User: What chemical problem does an antibody face at this site on an integral membrane protein from Gracilibacillus?

The target sequence: MQINQFIKQNREDWERLETLITQLQKKKSYAVIEEFQHTYQKVARQLSYSQTYFPNDNVTNYLNEIVAKAHNVLYQSQQSSWKQAYHSFQLNL

The starting Fv: VH: EVQLVESGGGLVQPGGSLRLSCAASGFTLSKYEMHWVRQAPGKGLEWVAYILTSYSLTDYADSVKGRFTISADTSKNTAYLQMNSLRAEDTAVYYCARLIDRYPFLDSDPKDYWGQGTLVTVSS VL: DIQMTQSPSSLSASVGDRVTITCRASQDVRLKLAWYQQKPGKAPKLLIYSASNLYSGVPSRFSGSGSGTDFTLTISSLQPEDFATYYCQQDGSETITFGQGTKVEIK

Folding the sequences together gives this model.
């Protein structure tokens, strides 16, 4: 696949992941976490493709940076989600 | 100093063709998204097309798809808008602009530069 | 194309007034929203990009807020040089669209 087609097909996923990173740092919900995980996996596959076919392009550098940032946020969010779910469960009893 | 200078506007009959030029100075045009934006007399702004030459990326507003073609000549640091099958509703001032980059891998320094525009009049 | 609808289409205000202009996108554009000012016979000037970021050299009385589909431009204390037409612009898709504009006139 040519780099311009790769960019056009996938740019919206990259922008959505950036938005979801910001949303998770402010407020956590199951819907946002689920969409984040799905979008993260898509972009991680796109990074793998870009590393293979465009290894020296700025697109690959960008994807590597955003995937790394998303991974760190996801790990922190999962730990916080356990605490929030526990508190929510207690309040509902 | 960054400058964008549009040229090539004028009077043309319906169904005719015209080519607009946007000469850029102060930056390498091919590295950035370059846009055409038009404004009909007394009306609002309408985006027309963009090009990112370094990645061969282009797109067009629905109102001009199939009739207009955006291109660039990197040796002249100039973008072009080839306008075919012109209609009365294409009458506008046409601006060349470098807008805030939409592709996050390009550059983090936000810049917004506009030319002064060139008038295209499509009239019998 | 994503349709952008501004409200109001025009308004009259006095120097020192707080002015609020809204912009609604027909689809989720996340934070990909800019605000422009245009005076007659001049090219547009960027005020706000990415919904809330003040562009370099723009007075701090201008501010932007919102995300998704609903966005607001606020002028905290209107100045004589702020009488102009204001446009919102989305770049959250492959194509760009502008709102129809809001004309701010002196009362």
């Amino acid at each position: 696949m040519q780099i311009n087609q790769f960019i056009k097909q996938n740019r919206e996923d990259w922008e959505r992941l950036e938005t979801l990173i910001t949303q998770l740092q402010k407020k956590k919900s199951y819907a946002v976490i689920e969409e984040f995980q799905h979008t993260y996996q898509k972009v991680a596959r796109q990074l793998s493709y870009s590393q293979t076919y465009f290894p020296n392009d700025n697109v690959t550098n960008y994807l590597n940076e955003i995937v790394a940032k998303a991974h760190n946020v996801l790990y922190q969010s999962q730990q916080s989600s356990w605490k929030q779910a526990y508190h929510s469960f207690q309040l509902n009893l | 100093e960054v400058q964008l200078v549009e040229s090539g506007g004028g009077l043309v009959q319906p169904g005719g063709s015209l080519r607009l030029s946007c000469a850029a100075s102060g930056f390498t045009l091919s590295k950035y998204e370059m846009h055409w934006v038009r404004q009909a007399p007394g009306k609002g702004l309408e985006w027309v097309a963009y090009i990112l030459t370094s990645y061969s990326l282009t797109d067009y507003a629905d109102s001009v798809k199939g009739r207009f073609t955006i291109s660039a000549d990197t040796s002249k640091n100039t973008a072009y808008l080839q306008m075919n099958s012109l209609r009365a509703e294409d009458t506008a001032v046409y601006y060349c602009a470098r807008l805030i980059d939409r592709y996050p891998f390009l550059d983090s320094d936000p810049k917004d530069y506009w030319g002064q525009g060139t008038l295209v009049t499509v009239s019998s | 194309d994503i349709q952008m609808t501004q409200s109001p289409s025009s308004l009259s205000a006095s120097v020192g007034d707080r002015v609020t202009i809204t912009c609604r996108a027909s689809q989720d554009v996340r934070l990909k929203l800019a605000w422009y000012q245009q005076k007659p016979g001049k090219a547009p000037k960027l005020l706000i990009y990415s919904a809330s970021n003040l562009y370099s050299g723009v007075p701090s009385r201008f501010s932007g807020s919102g995300s998704g589909t609903d966005f607001t431009l606020t002028i905290s204390s209107l100045q004589p040089e702020d009488f102009a037409t204001y446009y919102c612009q989305q770049d959250g898709s492959e194509t760009i669209t502008f709102g129809q504009g809001t004309k701010v006139e002196i009362k």

Expert: It must cover a hydrophobic patch on a mostly helical surface while accommodating neighbouring charges of both signs. Every structure here is computed, and every verdict on binding comes from a predicted score, with nothing measured.

Numbering is sequential along each chain. Antibody residues carry HC or LC, for heavy or light chain, and unprefixed residues belong to the target. At the start, HC Y55 and HC F105 share the patch formed by I3, I7, W14, V59 and Y62, while the light chain faces R11, E15 and R16.

User: How does HC Y103→S/HC F105→S/LC E94→K fare?

Expert: It is a large predicted loss. The original rings cover I7, R11, W14, V59 and Y62, and LC E94 forms a salt bridge with R11. The candidate has no reliable pose. Serines probably leave the patch uncovered and lysine may repel R11, but their effects cannot be separated.

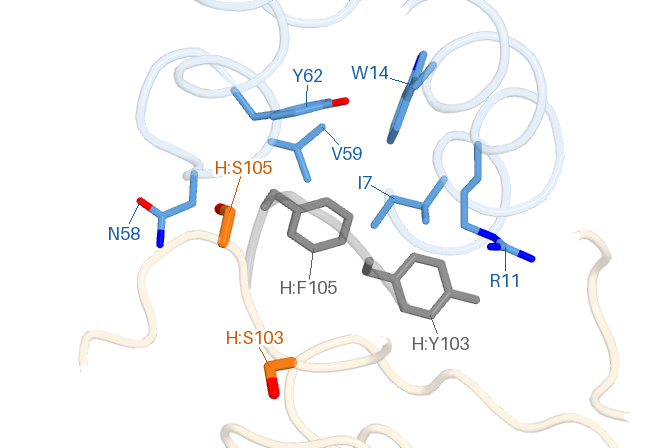
HC Y103→S/HC F105→S overlaid on the earlier pose near I7, R11, W14 and Y62, with old side chains gray, new ones orange and target residues blue. Here and below, any dashes link polar atoms that lie close in one sampled model; the discussion ignores those that don't recur across predictions.

User: What about LC K32→V alone?

Expert: That is far inferior by the score. LC K32 lies against E15, and with valine the antibody cannot be placed confidently. This suggests that the acidic neighbour favors a long, positive side chain.

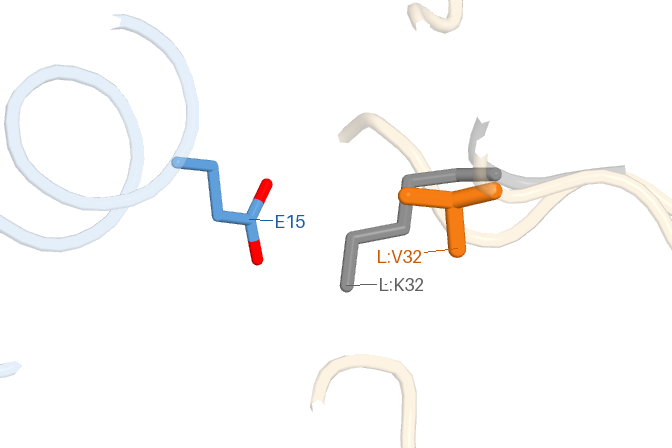
LC K32→V beside E15, overlaid on the earlier pose.

User: And LC E94→L?

Expert: The score is essentially unchanged, so the starting design stays. Leucine trades the R11 salt bridge for packing against K8, while contacts with R11, E15 and R16 appear elsewhere. That bridge seems replaceable.

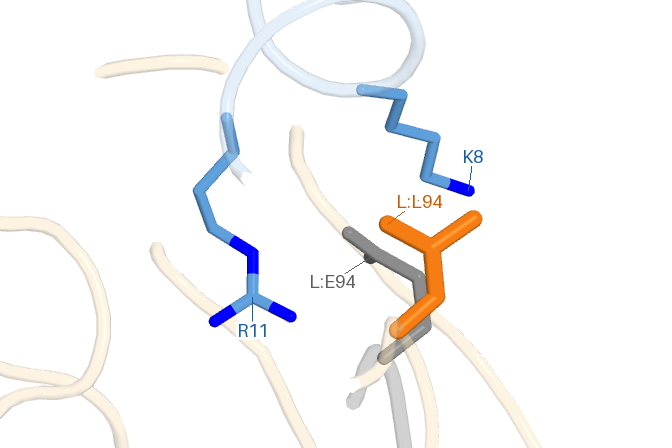
LC E94→L with K8 and R11.

User: What does LC R30→M do?

Expert: It brings a predicted gain and becomes the best design so far. In the first light-chain loop, arginine pairs with E15 but sits near the positive R16. Methionine rests against both and reaches T19, plausibly replacing mixed electrostatics with neutral packing. HC R102 also gains a backbone hydrogen bond with R11, HC P104 meets E15, and LC L31 meets T19.

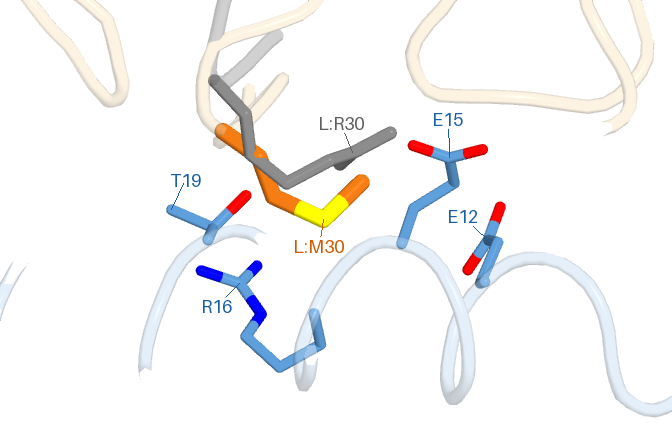
LC R30→M among E12, E15, R16 and T19.

User: Building on that, how is HC S56→D/HC Y103→R?

Expert: It is inferior by the score. HC S56's backbone hydrogen bond with N4 dwindles to a glancing touch, and arginine keeps none of HC Y103's packing on I7 and R11. HC E33 and HC Y50 pick up R11, but other contacts with R11, E15 and Y62 disappear. Either mutation could be responsible.

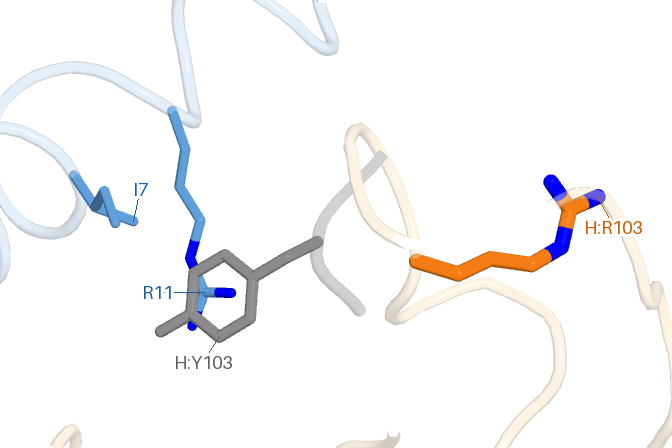
HC Y103→R with I7 and R11.

User: What happens with HC F105→L/LC D28→Y/LC S93→T?

Expert: A large predicted loss follows. The original residues supply a ring on the hydrophobic patch, a salt bridge to R16 and a backbone hydrogen bond with R11, respectively. Losing the ring or the charge could matter, but the new pose is too uncertain to tell.

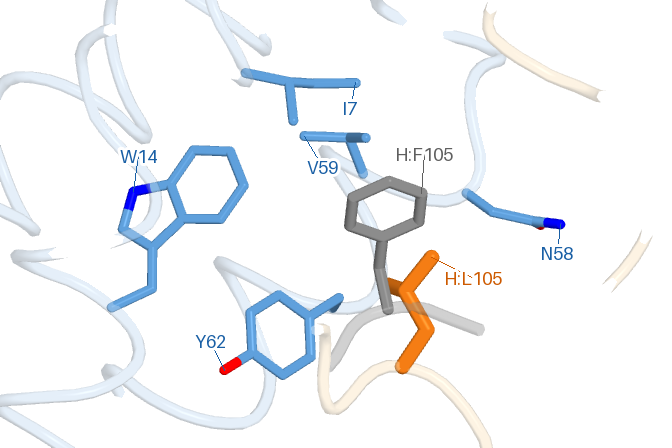
HC F105→L with I7, W14, V59 and Y62.

User: How about HC Y103→H/LC E94→P?

Expert: This candidate is inferior by the score. Histidine keeps the contact with R11 but loses I7, and proline gives up glutamate's faint touch on K8 and R11. LC D91 and LC S93 lose their backbone hydrogen bonds with R11, perhaps because proline constrains their loop.

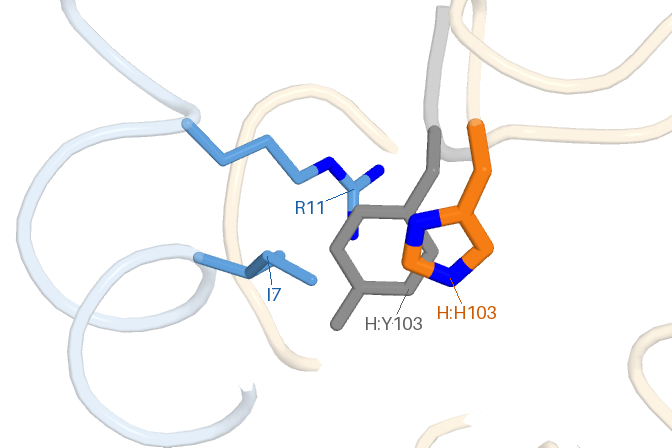
HC Y103→H beside I7 and R11.

User: And HC Y55→M?

Expert: The predicted loss is large. From the second heavy-chain loop, tyrosine nestles against I3, I7, D57 and V59 and hydrogen-bonds to D57. Methionine yields no trustworthy pose, suggesting that a flexible hydrophobic chain cannot replace a ring with a polar tip.

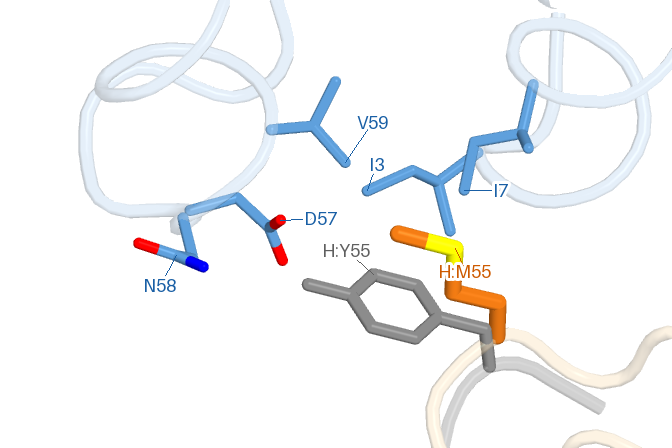
HC Y55→M overlaid on the earlier pose near I3, I7, D57 and V59.

User: What of HC Y55→F/HC R102→K?

Expert: It too is far inferior by the score, and its placement is uncertain. Phenylalanine lacks the hydroxyl that bonds to D57, a plausible cost. However, HC R102, with its backbone hydrogen bond to R11, also changes, so the hydroxyl's role is not isolated.

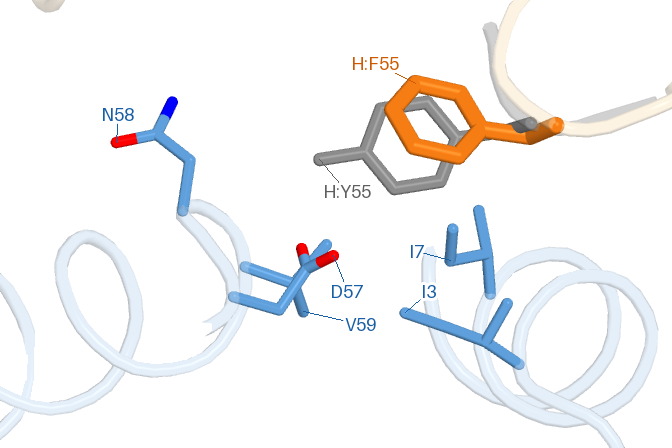
HC Y55→F overlaid on the earlier pose beside I3, I7, D57 and V59.

User: How does LC M30→L/LC K32→Y/LC E94→Q compare?

Expert: It gives a large predicted loss. Leucine keeps E15 and R16 but misses T19, and tyrosine touches E15 without the salt bridge that lysine makes in the best design so far. Glutamine gains a hydrogen bond to the K8 backbone. The pose also shifts, making blame hard to assign.

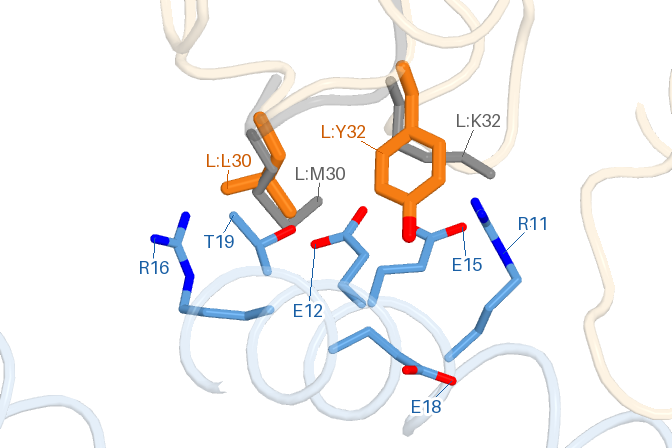
LC M30→L/LC K32→Y with R11, E15, R16 and T19.

User: What about HC F105→R/LC M30→R?

Expert: By the score, it is far inferior. The mutations replace the ring on the hydrophobic patch with a charge and restore the arginine that sat near R16. Both are plausibly unfavorable, though no dependable pose shows their contacts.

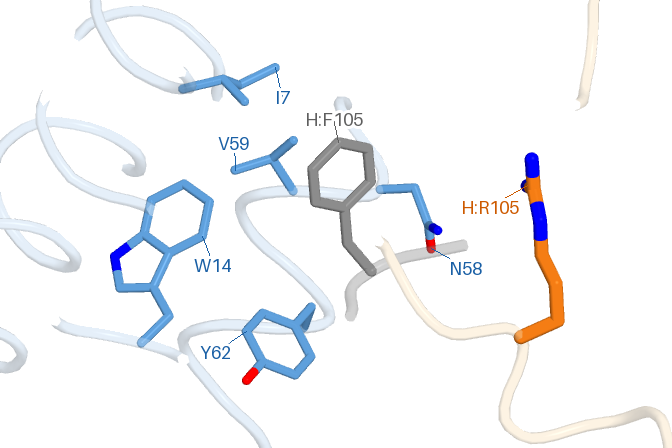
HC F105→R overlaid on the earlier pose among I7, W14, V59 and Y62.

User: And HC R102→Y/LC D28→E/LC S93→Y?

Expert: That is a large predicted loss. HC R102 and LC S93 both make backbone hydrogen bonds with R11, and LC D28 pairs with R16. Glutamate keeps the charge, while two tyrosines might crowd R11, but without a credible pose this is conjecture.

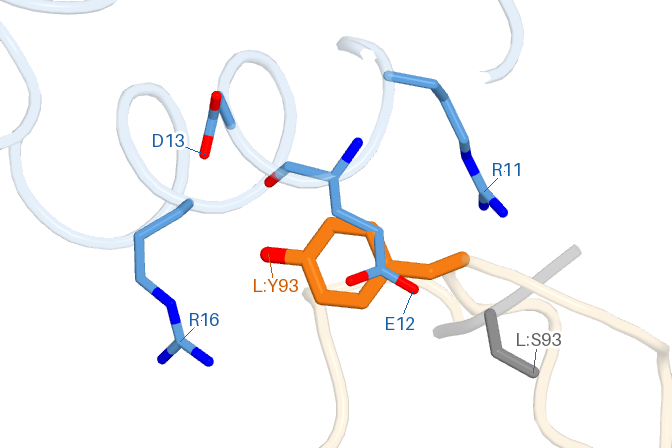
LC S93→Y overlaid on the earlier pose near R11, E12, D13 and R16.

User: What comes of HC Y103→D/LC D91→W?

Expert: The pair is inferior by the score. The new aspartate forms a salt bridge with R11, but loses I7 and approaches the negative E15. Tryptophan abandons LC D91's salt bridge and backbone hydrogen bond with R11, and HC R102 and LC S93 lose their bonds there too. The new pairing apparently cannot compensate.

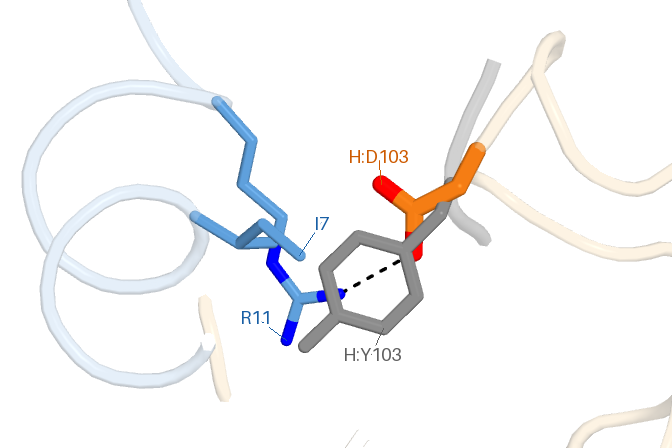
HC Y103→D with I7 and R11.

User: How does LC K32→R/LC G92→L fare?

Expert: It is superior by the score, and both mutations carry forward. Arginine keeps the E15 salt bridge without lysine's closeness to R11. Where glycine only grazes R11 and E12, leucine lies against E12 and E15 and makes a backbone hydrogen bond with R11. HC F105 trades Y62 for N58, and the heavy chain sheds some contact with R11 and E15. Fuller packing or better charge placement could explain the gain.

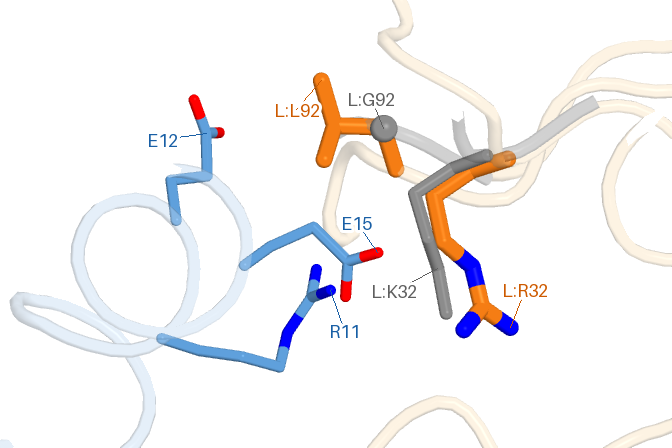
LC K32→R/LC G92→L with R11, E12 and E15.

User: From there, what about HC Y55→H/HC F105→Y?

Expert: The result is a predicted loss. Histidine retains the D57 hydrogen bond but stops packing against D57 and V59. Tyrosine reaches Y62 while leaving I7 and W14. Both positions stay aromatic, so the exact ring seems to matter in at least one.

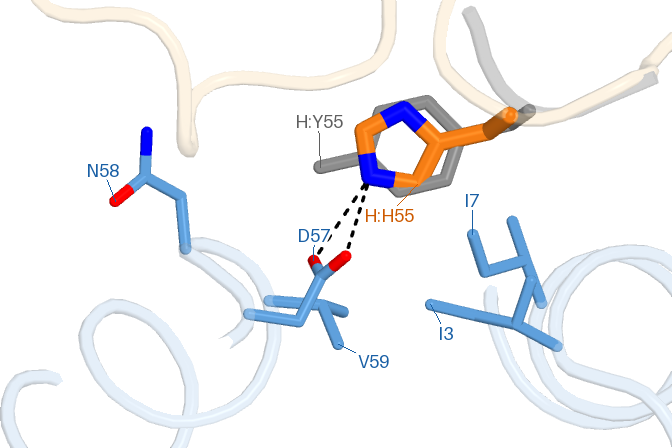
HC Y55→H with I3, I7, D57 and V59.

User: And HC D101→T/HC P110→L/LC L31→S?

Expert: This is a predicted gain, making it the best design so far. None of these positions holds a steady target contact before or after, so their own contacts do not explain it. HC R102 now leans on R11 and HC F105 recovers Y62, possibly through an adjustment of the third heavy-chain loop.

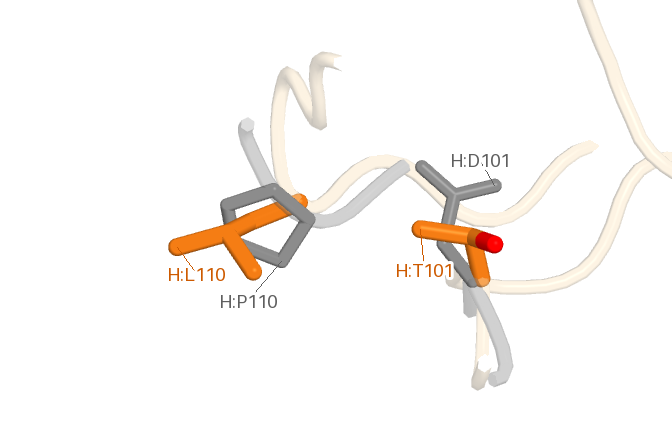
HC D101→T/HC P110→L, with no target residue near enough to draw.

User: What does HC F105→H do?

Expert: It is far inferior by the score. Histidine still meets I7, V59 and Y62 but misses W14 and N58, while HC Y55 loses V59 and HC L57 loses I7. A smaller, more polar ring probably loosens the whole hydrophobic cluster.

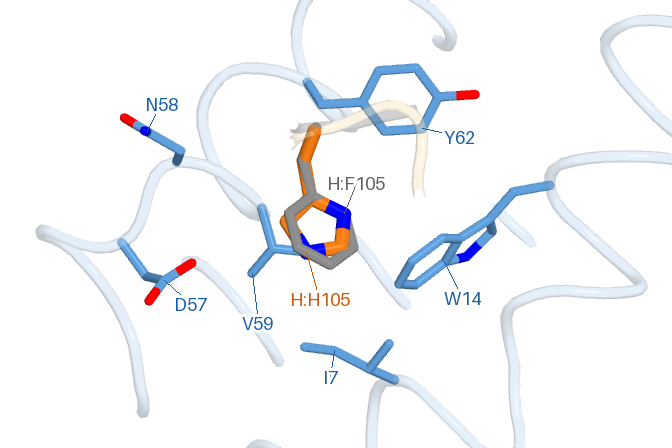
HC F105→H among I7, W14, N58, V59 and Y62.

User: How about HC L57→F?

Expert: It produces a predicted loss. Leucine fits against N4, I7 and K8, whereas phenylalanine misses K8. HC S56 also loses its bond with N4, and HC Y55 its contact with V59, suggesting that the bulkier ring disturbs the loop's fit.

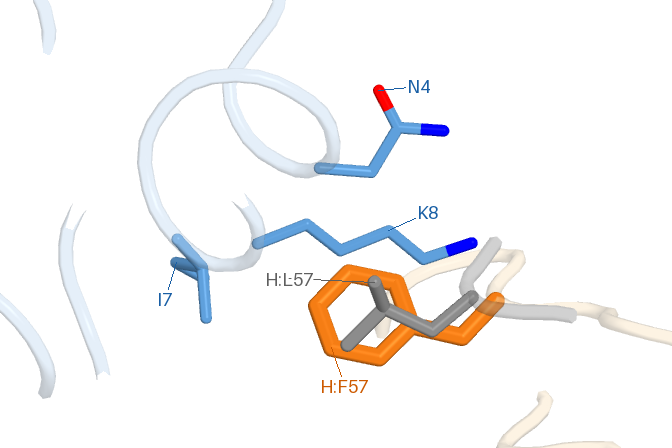
HC L57→F with N4, I7 and K8.

User: Which design is best overall, and what does this target want?

Expert: The best carries HC D101→T/HC P110→L/LC R30→M/LC L31→S/LC K32→R/LC G92→L. It is far superior to the start by the score, with a confidently predicted interface.

Its sequence: VH: EVQLVESGGGLVQPGGSLRLSCAASGFTLSKYEMHWVRQAPGKGLEWVAYILTSYSLTDYADSVKGRFTISADTSKNTAYLQMNSLRAEDTAVYYCARLITRYPFLDSDLKDYWGQGTLVTVSS VL: DIQMTQSPSSLSASVGDRVTITCRASQDVMSRLAWYQQKPGKAPKLLIYSASNLYSGVPSRFSGSGSGTDFTLTISSLQPEDFATYYCQQDLSETITFGQGTKVEIK

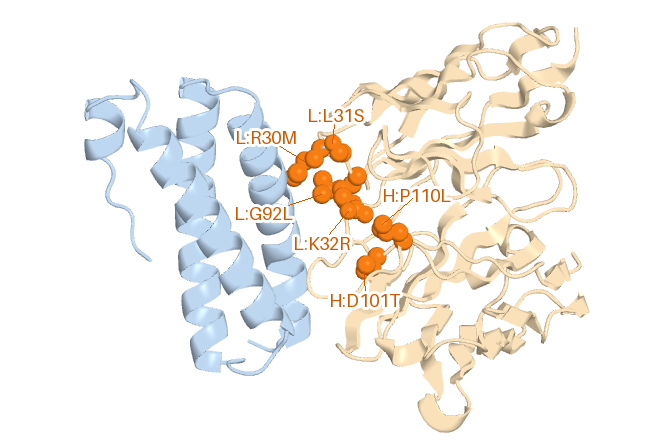
The whole final complex, with the target pale blue, the binder pale orange and side chains that differ from the start as orange spheres.

On the hydrophobic patch, the predictions favor tyrosine at HC 55, packing while bonding to D57, phenylalanine at HC 105, reaching W14, and leucine at HC 57. Single mutations support each choice. Tyrosine at HC 103, spanning I7 and R11, also looks preferred, although it only ever changes alongside other residues.

On the charged face, they favor neutral methionine at LC 30 beside E15 and R16, and a long, positive side chain at LC 32 for E15. The best design also has leucine at LC 92 against E12 and E15, and aspartate at LC 28 for R16, though neither is tested alone. LC 94 tolerates leucine in place of glutamate.

The predictions argue against shrinking the patch-covering rings or making them more polar, enlarging HC 57 to phenylalanine, removing the positive charge at LC 32, or pairing with one target charge while crowding a like charge next to it.